# Substitutions in a nanobody against an archaeal cofactor biosynthesis protein

The target was a dinitrogenase iron-molybdenum cofactor biosynthesis protein from Candidatus Lokiarchaeota archaeon. The site combined a helical surface, bearing methionine, leucine and isoleucine side chains, with neighbouring loops.

Target sequence: MRKIIAIPANGPDLSDTISEHFGHCNYYLGVQINEDQTFEKTFSIQNNGHTGCMEPVMNLINKSVTEVIVGGIGGRPYMGFIQLGIPLNQGIVGRTVRENVELFINGKLTPLKDASCGGDPTHTHN

Starting nanobody (VHH, 114 residues): DVQLQESGGGLVQAGGSLRLSCAASGSITFNDVAGWWRQAPGKEREFVARILGDGSTFLADSVKGRFTISIDSAENTLALQMNRLKPEDTAVYYCFAFVGRFYWGQGTQVTVSS

Backbone model:
């Protein structure tokens, strides 16, 4: 099954580290994972500021994102992804986007159950 | 306050079909993103499908190939066509729409008998 993973990052390339923050990252990278488990970057969106908590969520949905890897995420965007049926995975801060995608492919990342930068996940409809 | 209203639920034999509808009232439209969740007795809610305003769709693996999600903009309704129903599809089905914030329906029961 093909997956399109969104990863907040500190730079535009797979060699850049993942961001500690979903809303305050420098870039949102998209990575397509193919049926044979190869992967490639398919988009890079520079974050030139943010105006609403849901704007990045909707921008990623419009890029056909199927899952997210985050270093940290606030309650409002967390709830947005959950309500849209997009799974989140806890990334490893300090490692690159590439390393985190490899960990995801190998089943080494843990699903994110709660917002990690604040917010109230008990508001969810799950 | 505006609301979403589901209809079309009921009892159906396995292998059968149902079409769920979700009507929006007030200023709610399905222009950004809308979709369906379901909850079986004693289980957590499960994502079923979403549709974007440009018509693109995403369905959960458990229903892909059997369910279709669509928007009728003229009637301002969201639909879920459910084919080849299985007993594990038995659940309360909830529609949602995002228009600045999330809105949820109250749910409609679908029961699939074996």
């Amino acid at each position: 099954m093909r997956k399109i993973i969104a990863i907040p990052a500190n730079g535009p390339d797979l060699s850049d580290t993942i961001s500690e923050h979903f809303g305050h990252c420098n870039y949102y990278l998209g990575v397509q994972i193919n049926e044979d488990q190869t992967f490639e970057k398919t988009f890079s969106i520079q974050n030139n500021g943010h105006t609403g908590c849901m704007e990045p969520v909707m921008n990623l949905i419009n890029k056909s994102v199927t899952e997210v890897i985050v270093g940290g995420i606030g309650g409002r965007p967390y709830m947005g992804f959950i309500q849209l049926g997009i799974p989140l995975n806890q990334g490893i801060v300090g490692r690159t986007v590439r390393e985190n995608v490899e960990l995801f492919i190998n089943g080494k990342l843990t699903p994110l159950k709660d917002a990690s930068c604040g917010g109230d996940p008990t508001h969810t409809h799950n | 306050d505006v609301q979403l209203q589901e209809s079309g639920g009921g009892l159906v034999q396995a292998g059968g079909s149902l079409r769920l509808s979700c009507a929006a009232s007030g200023s709610i439209t399905f222009n950004d993103v809308a979709g369906w969740w379901r909850q079986a007795p004693g289980k957590e809610r499960e994502f079923v499908a979403r549709i974007l305003g440009d018509g693109s769709t995403f369905l959960a693996d458990s229903v892909k190939g059997r369910f279709t999600i669509s928007i009728d903009s003229a009637e301002n309704t969201l639909a879920l066509q459910m084919n080849r129903l299985k007993p594990e599809d038995t659940a309360v089905y909830y529609c949602f729409a995002f228009v600045g914030r999330f809105y949820w329906g109250q749910g409609t029961q679908v029961t699939v008998s074996s």

All structures and binding effects described here were predicted, and none was measured. Residues are numbered sequentially along each chain, without an antibody numbering scheme.

In the starting model, binder V33, F47, F96 and F102 gathered around target L84, while binder W37 and W104 met target Q83. The binder's F98 lay against target M54 and M58, and its R50 and L52 against target I61. Each round altered the incumbent, the best design so far.

## Round 1: N31D/F98Y

With N31D/F98Y, computed binding went up, and the variant became the incumbent. In CDR3, Y98 rested on target M54 and M58 as phenylalanine had, keeping an aromatic ring, a good partner for methionine, while adding a hydroxyl. Position 31 in CDR1 made no lasting contact in either form. Y98 seemed the likelier contributor, though the contacts did not reveal why.

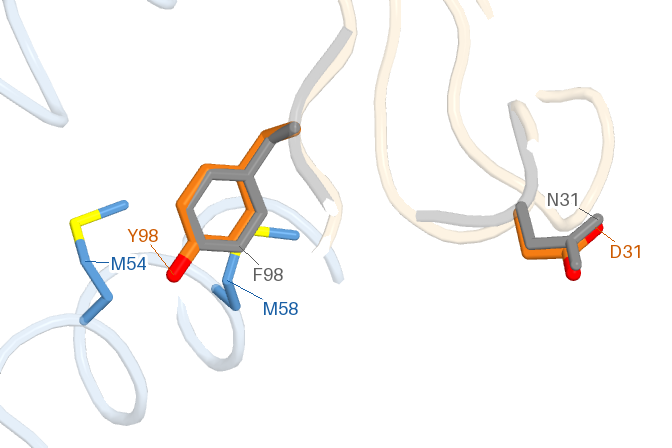
F98Y and N31D are shown with target M54 and M58, with old side chains gray, new ones orange and target residues blue. Dashes in these pictures mark polar contacts in a single prediction; some don't hold up in repeat predictions, and the text doesn't count them.

## Round 2: R50T/L52M

The CDR2 pair R50T/L52M ranked far worse. In the incumbent, R50 lay along target I61 and I86 and hydrogen-bonded to the target backbone at V65 and L84, while binder L52 also touched I61. The variant could not be placed reliably. Threonine was probably too short to do arginine's work, although L52M may have shared the blame.

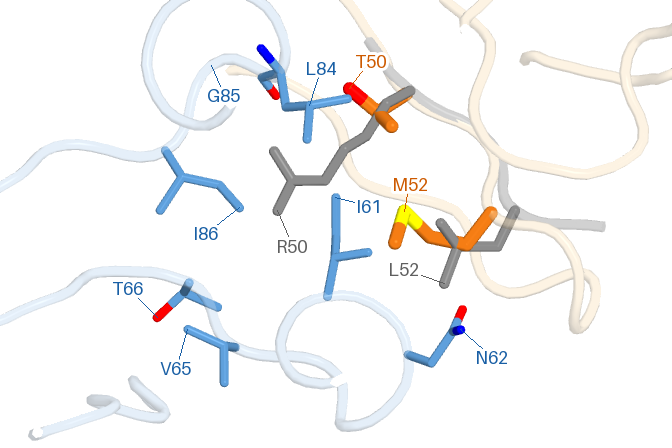
R50T/L52M is overlaid on the earlier pose beside target I61, N62, V65, T66, L84, G85 and I86.

## Round 3: V99Q

V99Q left computed binding essentially unchanged and was not kept. Although its neighbour Y98 touched the target, this CDR3 position made no persistent contact as either valine or the more polar glutamine.

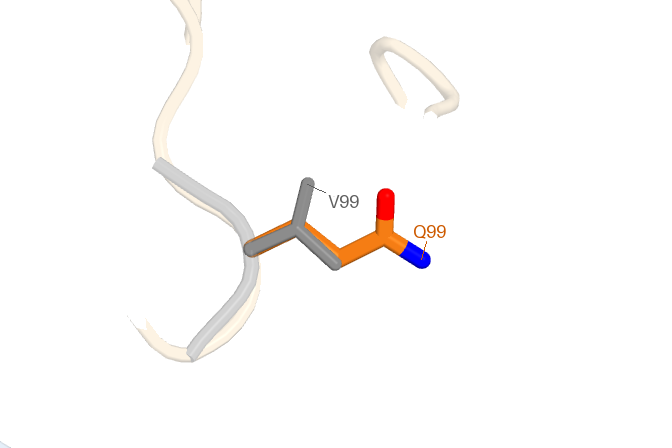
V99Q is shown with no target residue near enough to draw.

## Round 4: S56R/F58Y

S56R/F58Y was predicted to stabilize the complex, and both CDR2 substitutions were carried forward. Where serine had made no lasting contact, the longer R56 hydrogen-bonded to target S64 and the backbone of target N62. Binder Y58 kept the ring's contact with target T66 and also reached target M1. Either extension of the interface could have supplied the gain.

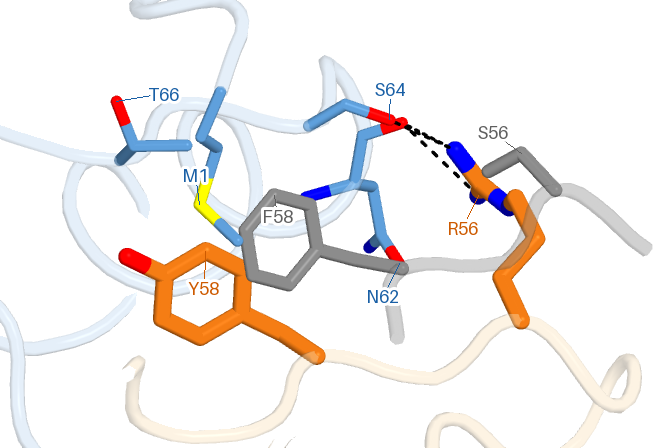
F58Y and S56R appear with target M1, N62, S64 and T66.

## Round 5: R50K/L59I

Computed binding fell sharply with R50K/L59I, and no dependable pose emerged. Binder L59, in CDR2, had not engaged the target, so suspicion fell on position 50. Lysine kept the positive charge but lacked arginine's broad guanidinium group, which may have been needed to bridge the backbone of target V65 and L84.

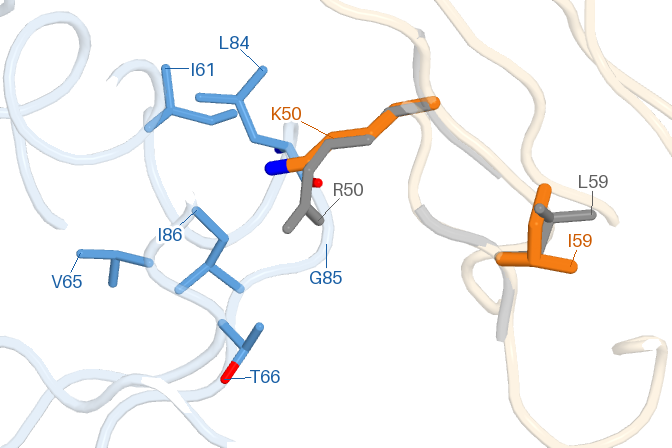
R50K/L59I is superimposed on the earlier pose with target I61, V65, T66, L84, G85 and I86.

## Round 6: F96L/F102L

F96L/F102L was predicted to destabilize the complex severely. These CDR3 rings had both touched target L84, with F102 also covering target M54, G80 and Q83. With leucines, the binder's placement became uncertain. Hydrophobicity alone was apparently insufficient, and at least one position seemed to need a broad, flat ring.

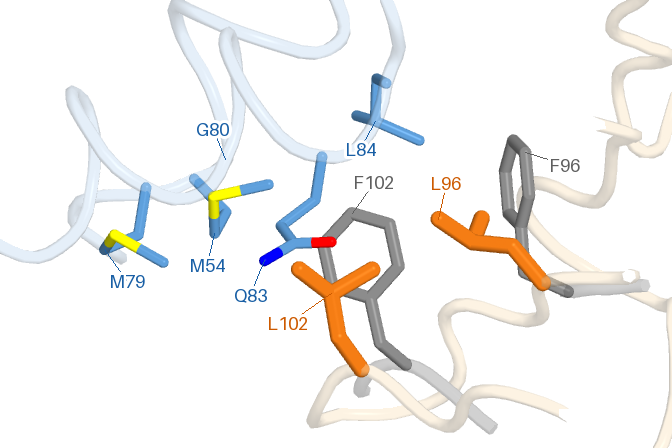
F102L and F96L are shown with target M54, M79, G80, Q83 and L84.

## Round 7: R50H

On its own, R50H ranked far worse. The binder adopted another pose, in which histidine touched target M58 and hydrogen-bonded to target N62. Arginine's contacts with target I61 and I86 and its backbone bonds were gone, suggesting that the shorter side chain could not span that patch. Here the cost belonged to position 50 alone.

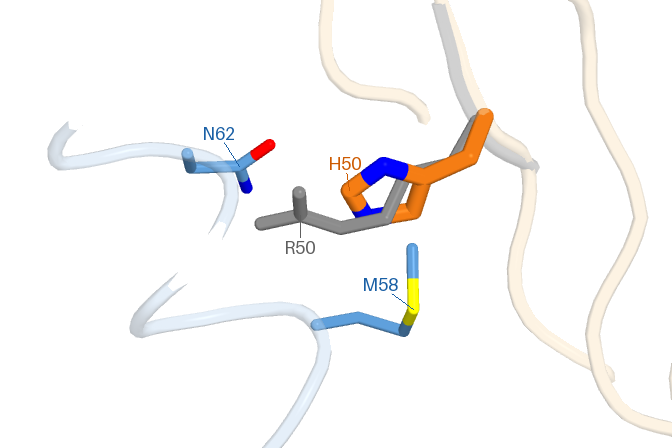
R50H appears with target M58 and N62, with the old binder overlaid on the new pose.

## Round 8: R50Y/Y58I

R50Y/Y58I sent computed binding steeply down and also changed the pose. Binder Y50 leaned on target M58 and formed hydrogen bonds with that residue's backbone and with target N59. Binder I58 only grazed target N62, whereas tyrosine had covered target M1 and T66. The new bonds evidently did not compensate for the lost arrangement.

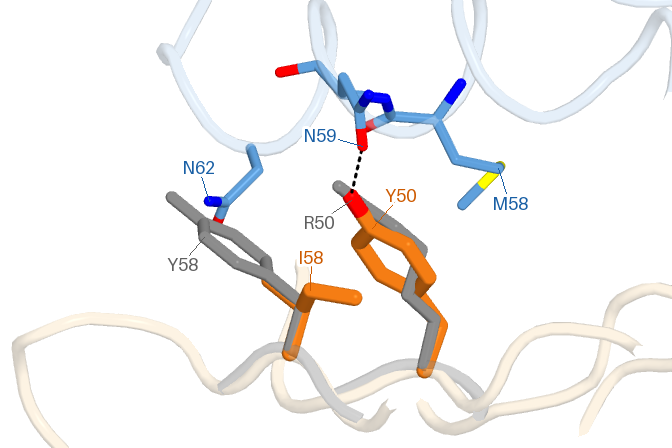
R50Y/Y58I is shown with target M58, N59 and N62, with the old binder superimposed on the new pose.

## Round 9: D32L/F102W

D32L/F102W ranked worse than the incumbent. Position 32 in CDR1 merely brushed target M58 before and after, and W102 met the same target residues as phenylalanine. Elsewhere, however, binder Y58 lost its contact with target T66, and binder W104 lost a hydrogen bond to target Q83. The bulkier indole may have nudged the interface, though an effect of D32L could not be excluded.

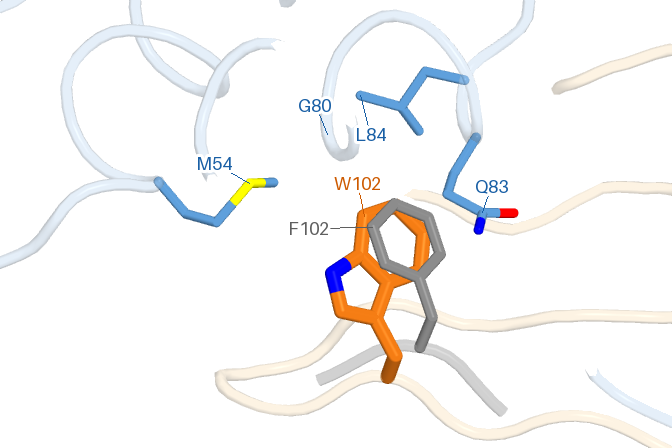
F102W is drawn with target M54, G80, Q83 and L84.

## Round 10: T29N

After T29N, the ranking was about the same, and the incumbent stayed. One small polar residue replaced another in CDR1, and neither engaged the target consistently.

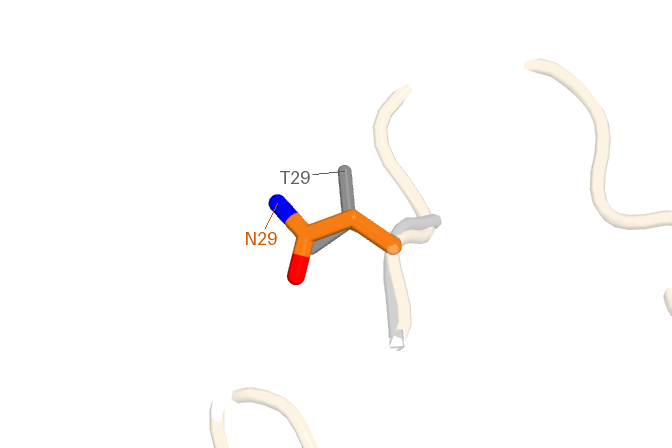
T29N is shown without target residues, none being close enough.

## Round 11: R50K/F96S

A large drop in computed binding followed R50K/F96S, leaving no trustworthy pose. Both original residues had held target L84, arginine through its backbone and phenylalanine through nonpolar contact. Lysine and the small, polar serine plausibly loosened that grip, but their effects were not separated.

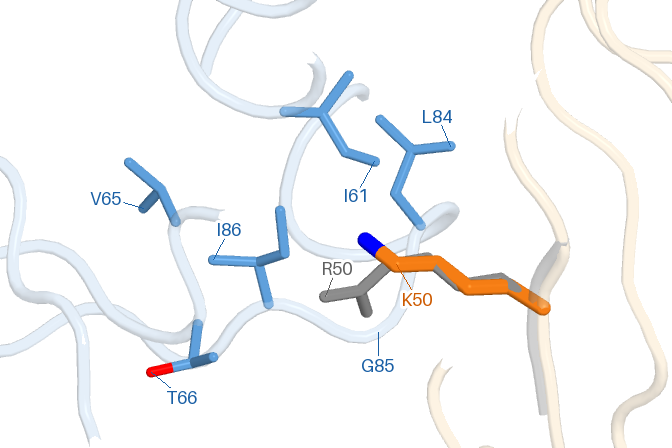
R50K is overlaid on the earlier pose with target I61, V65, T66, L84, G85 and I86.

## Round 12: V33P/F102W

V33P/F102W was predicted to destabilize the complex greatly, and the binder could not be positioned with confidence. V33 in CDR1 had nestled against target M58 and L84, the latter shared with binder F102. Because W102 had retained its contacts in round 9, proline was a plausible source of the extra damage, perhaps by constraining the backbone or removing its amide hydrogen.

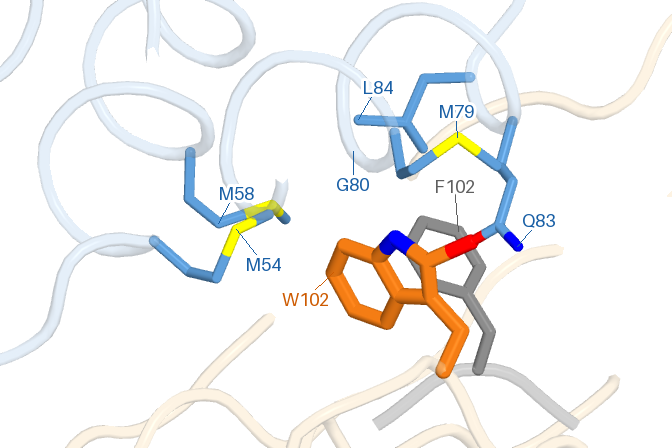
F102W appears with target M54, M58, M79, G80, Q83 and L84.

## Round 13: F96Y

The single substitution F96Y ranked far worse. Phenylalanine had sat against target L84, and adding just a hydroxyl left no reliable pose. That group may have been crowded or buried without a partner. The same exchange had been accommodated at binder position 98, so its effect depended on the surroundings.

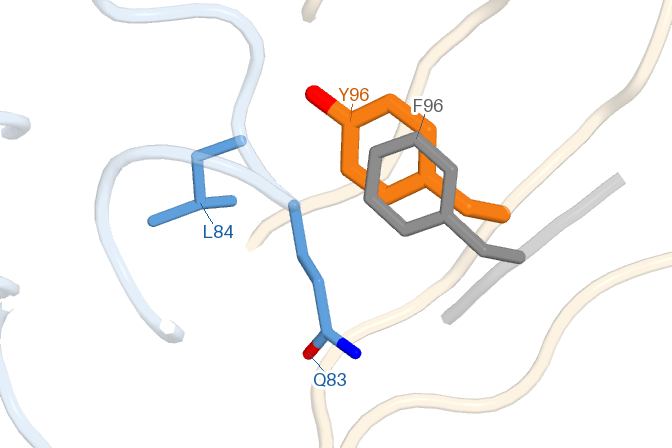
F96Y is shown beside target Q83 and L84.

## Round 14: T57P

T57P raised computed binding and joined the incumbent. Neither residue made lasting contact with the target, so contacts did not explain the gain. Proline might have steadied CDR2 between R56 and Y58, both of which touched the target.

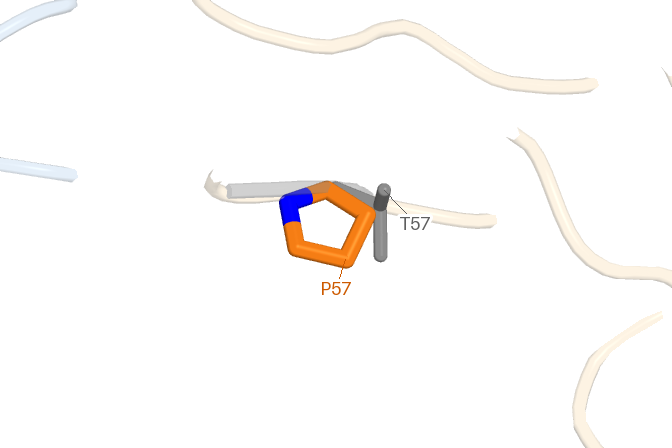
T57P is drawn with no target residue in range.

## Round 15: I28G/R101Q

I28G/R101Q made no appreciable difference to the ranking and was not adopted. Removing a hydrophobic side chain from CDR1 and a charge from CDR3 probably mattered little because neither position held the target, before or after.

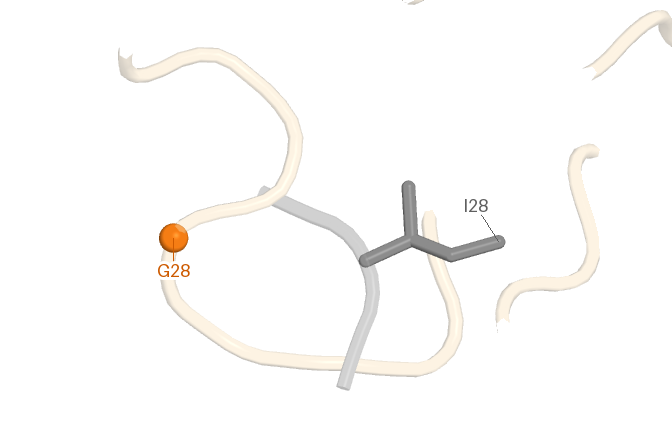
I28G is shown with the old binder overlaid on the new pose and no target residue close enough to draw.

## Round 16: D31N/D32E

Computed binding held roughly level with D31N/D32E, so the incumbent remained. Binder E32 skimmed target M58 as aspartate had, and position 31 still had no regular partner. Restoring N31 at no evident cost supported F98Y as the source of the gain in round 1, although D32E kept this from being a clean test.

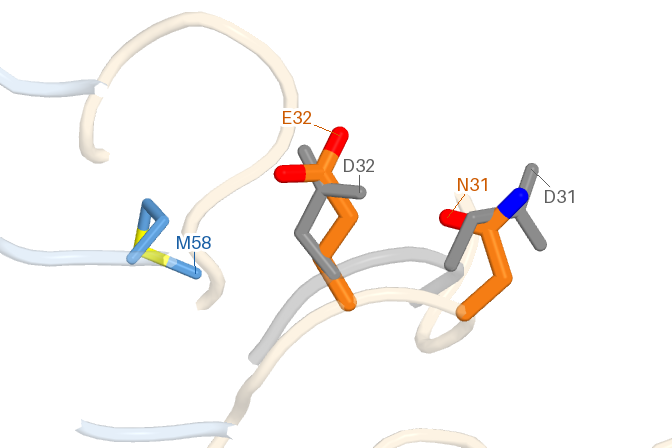
D32E and D31N appear with target M58.

## The resulting design

The best design was the incumbent from round 14, carrying N31D/S56R/T57P/F58Y/F98Y. It ranked far better than the start, and its interface was predicted with confidence.

Final sequence: DVQLQESGGGLVQAGGSLRLSCAASGSITFDDVAGWWRQAPGKEREFVARILGDGRPYLADSVKGRFTISIDSAENTLALQMNRLKPEDTAVYYCFAYVGRFYWGQGTQVTVSS

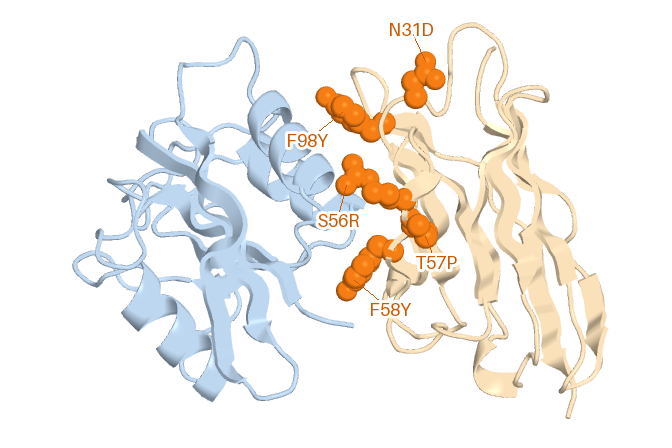
The whole final complex is shown with the target pale blue, the binder pale orange and side chains that differ from the start as orange spheres.

## What this target wanted from a binder

The predictions favored a close-fitting nonpolar cluster around target L84, formed by binder V33, F47, F96 and F102, with W37 and W104 hydrogen-bonding to target Q83. They also favored arginine at binder position 50, which combined contact with the target's isoleucines and bonds to its backbone.

Around that core, the preferred binder had tyrosine at 98 against target M54 and M58. Its CDR2 offered a long hydrogen-bond donor, R56, to target N62 and S64, followed by P57 and an aromatic Y58 against target M1 and T66.

The predictions argued against replacing binder R50 or F96, even with similar residues, since every variant that did so ranked far worse. Resizing F102 or placing proline at 33 also looked best avoided, though that evidence came only from paired substitutions. Changes at binder positions 28, 29, 99 and 101, which lacked regular target contacts, offered little either way.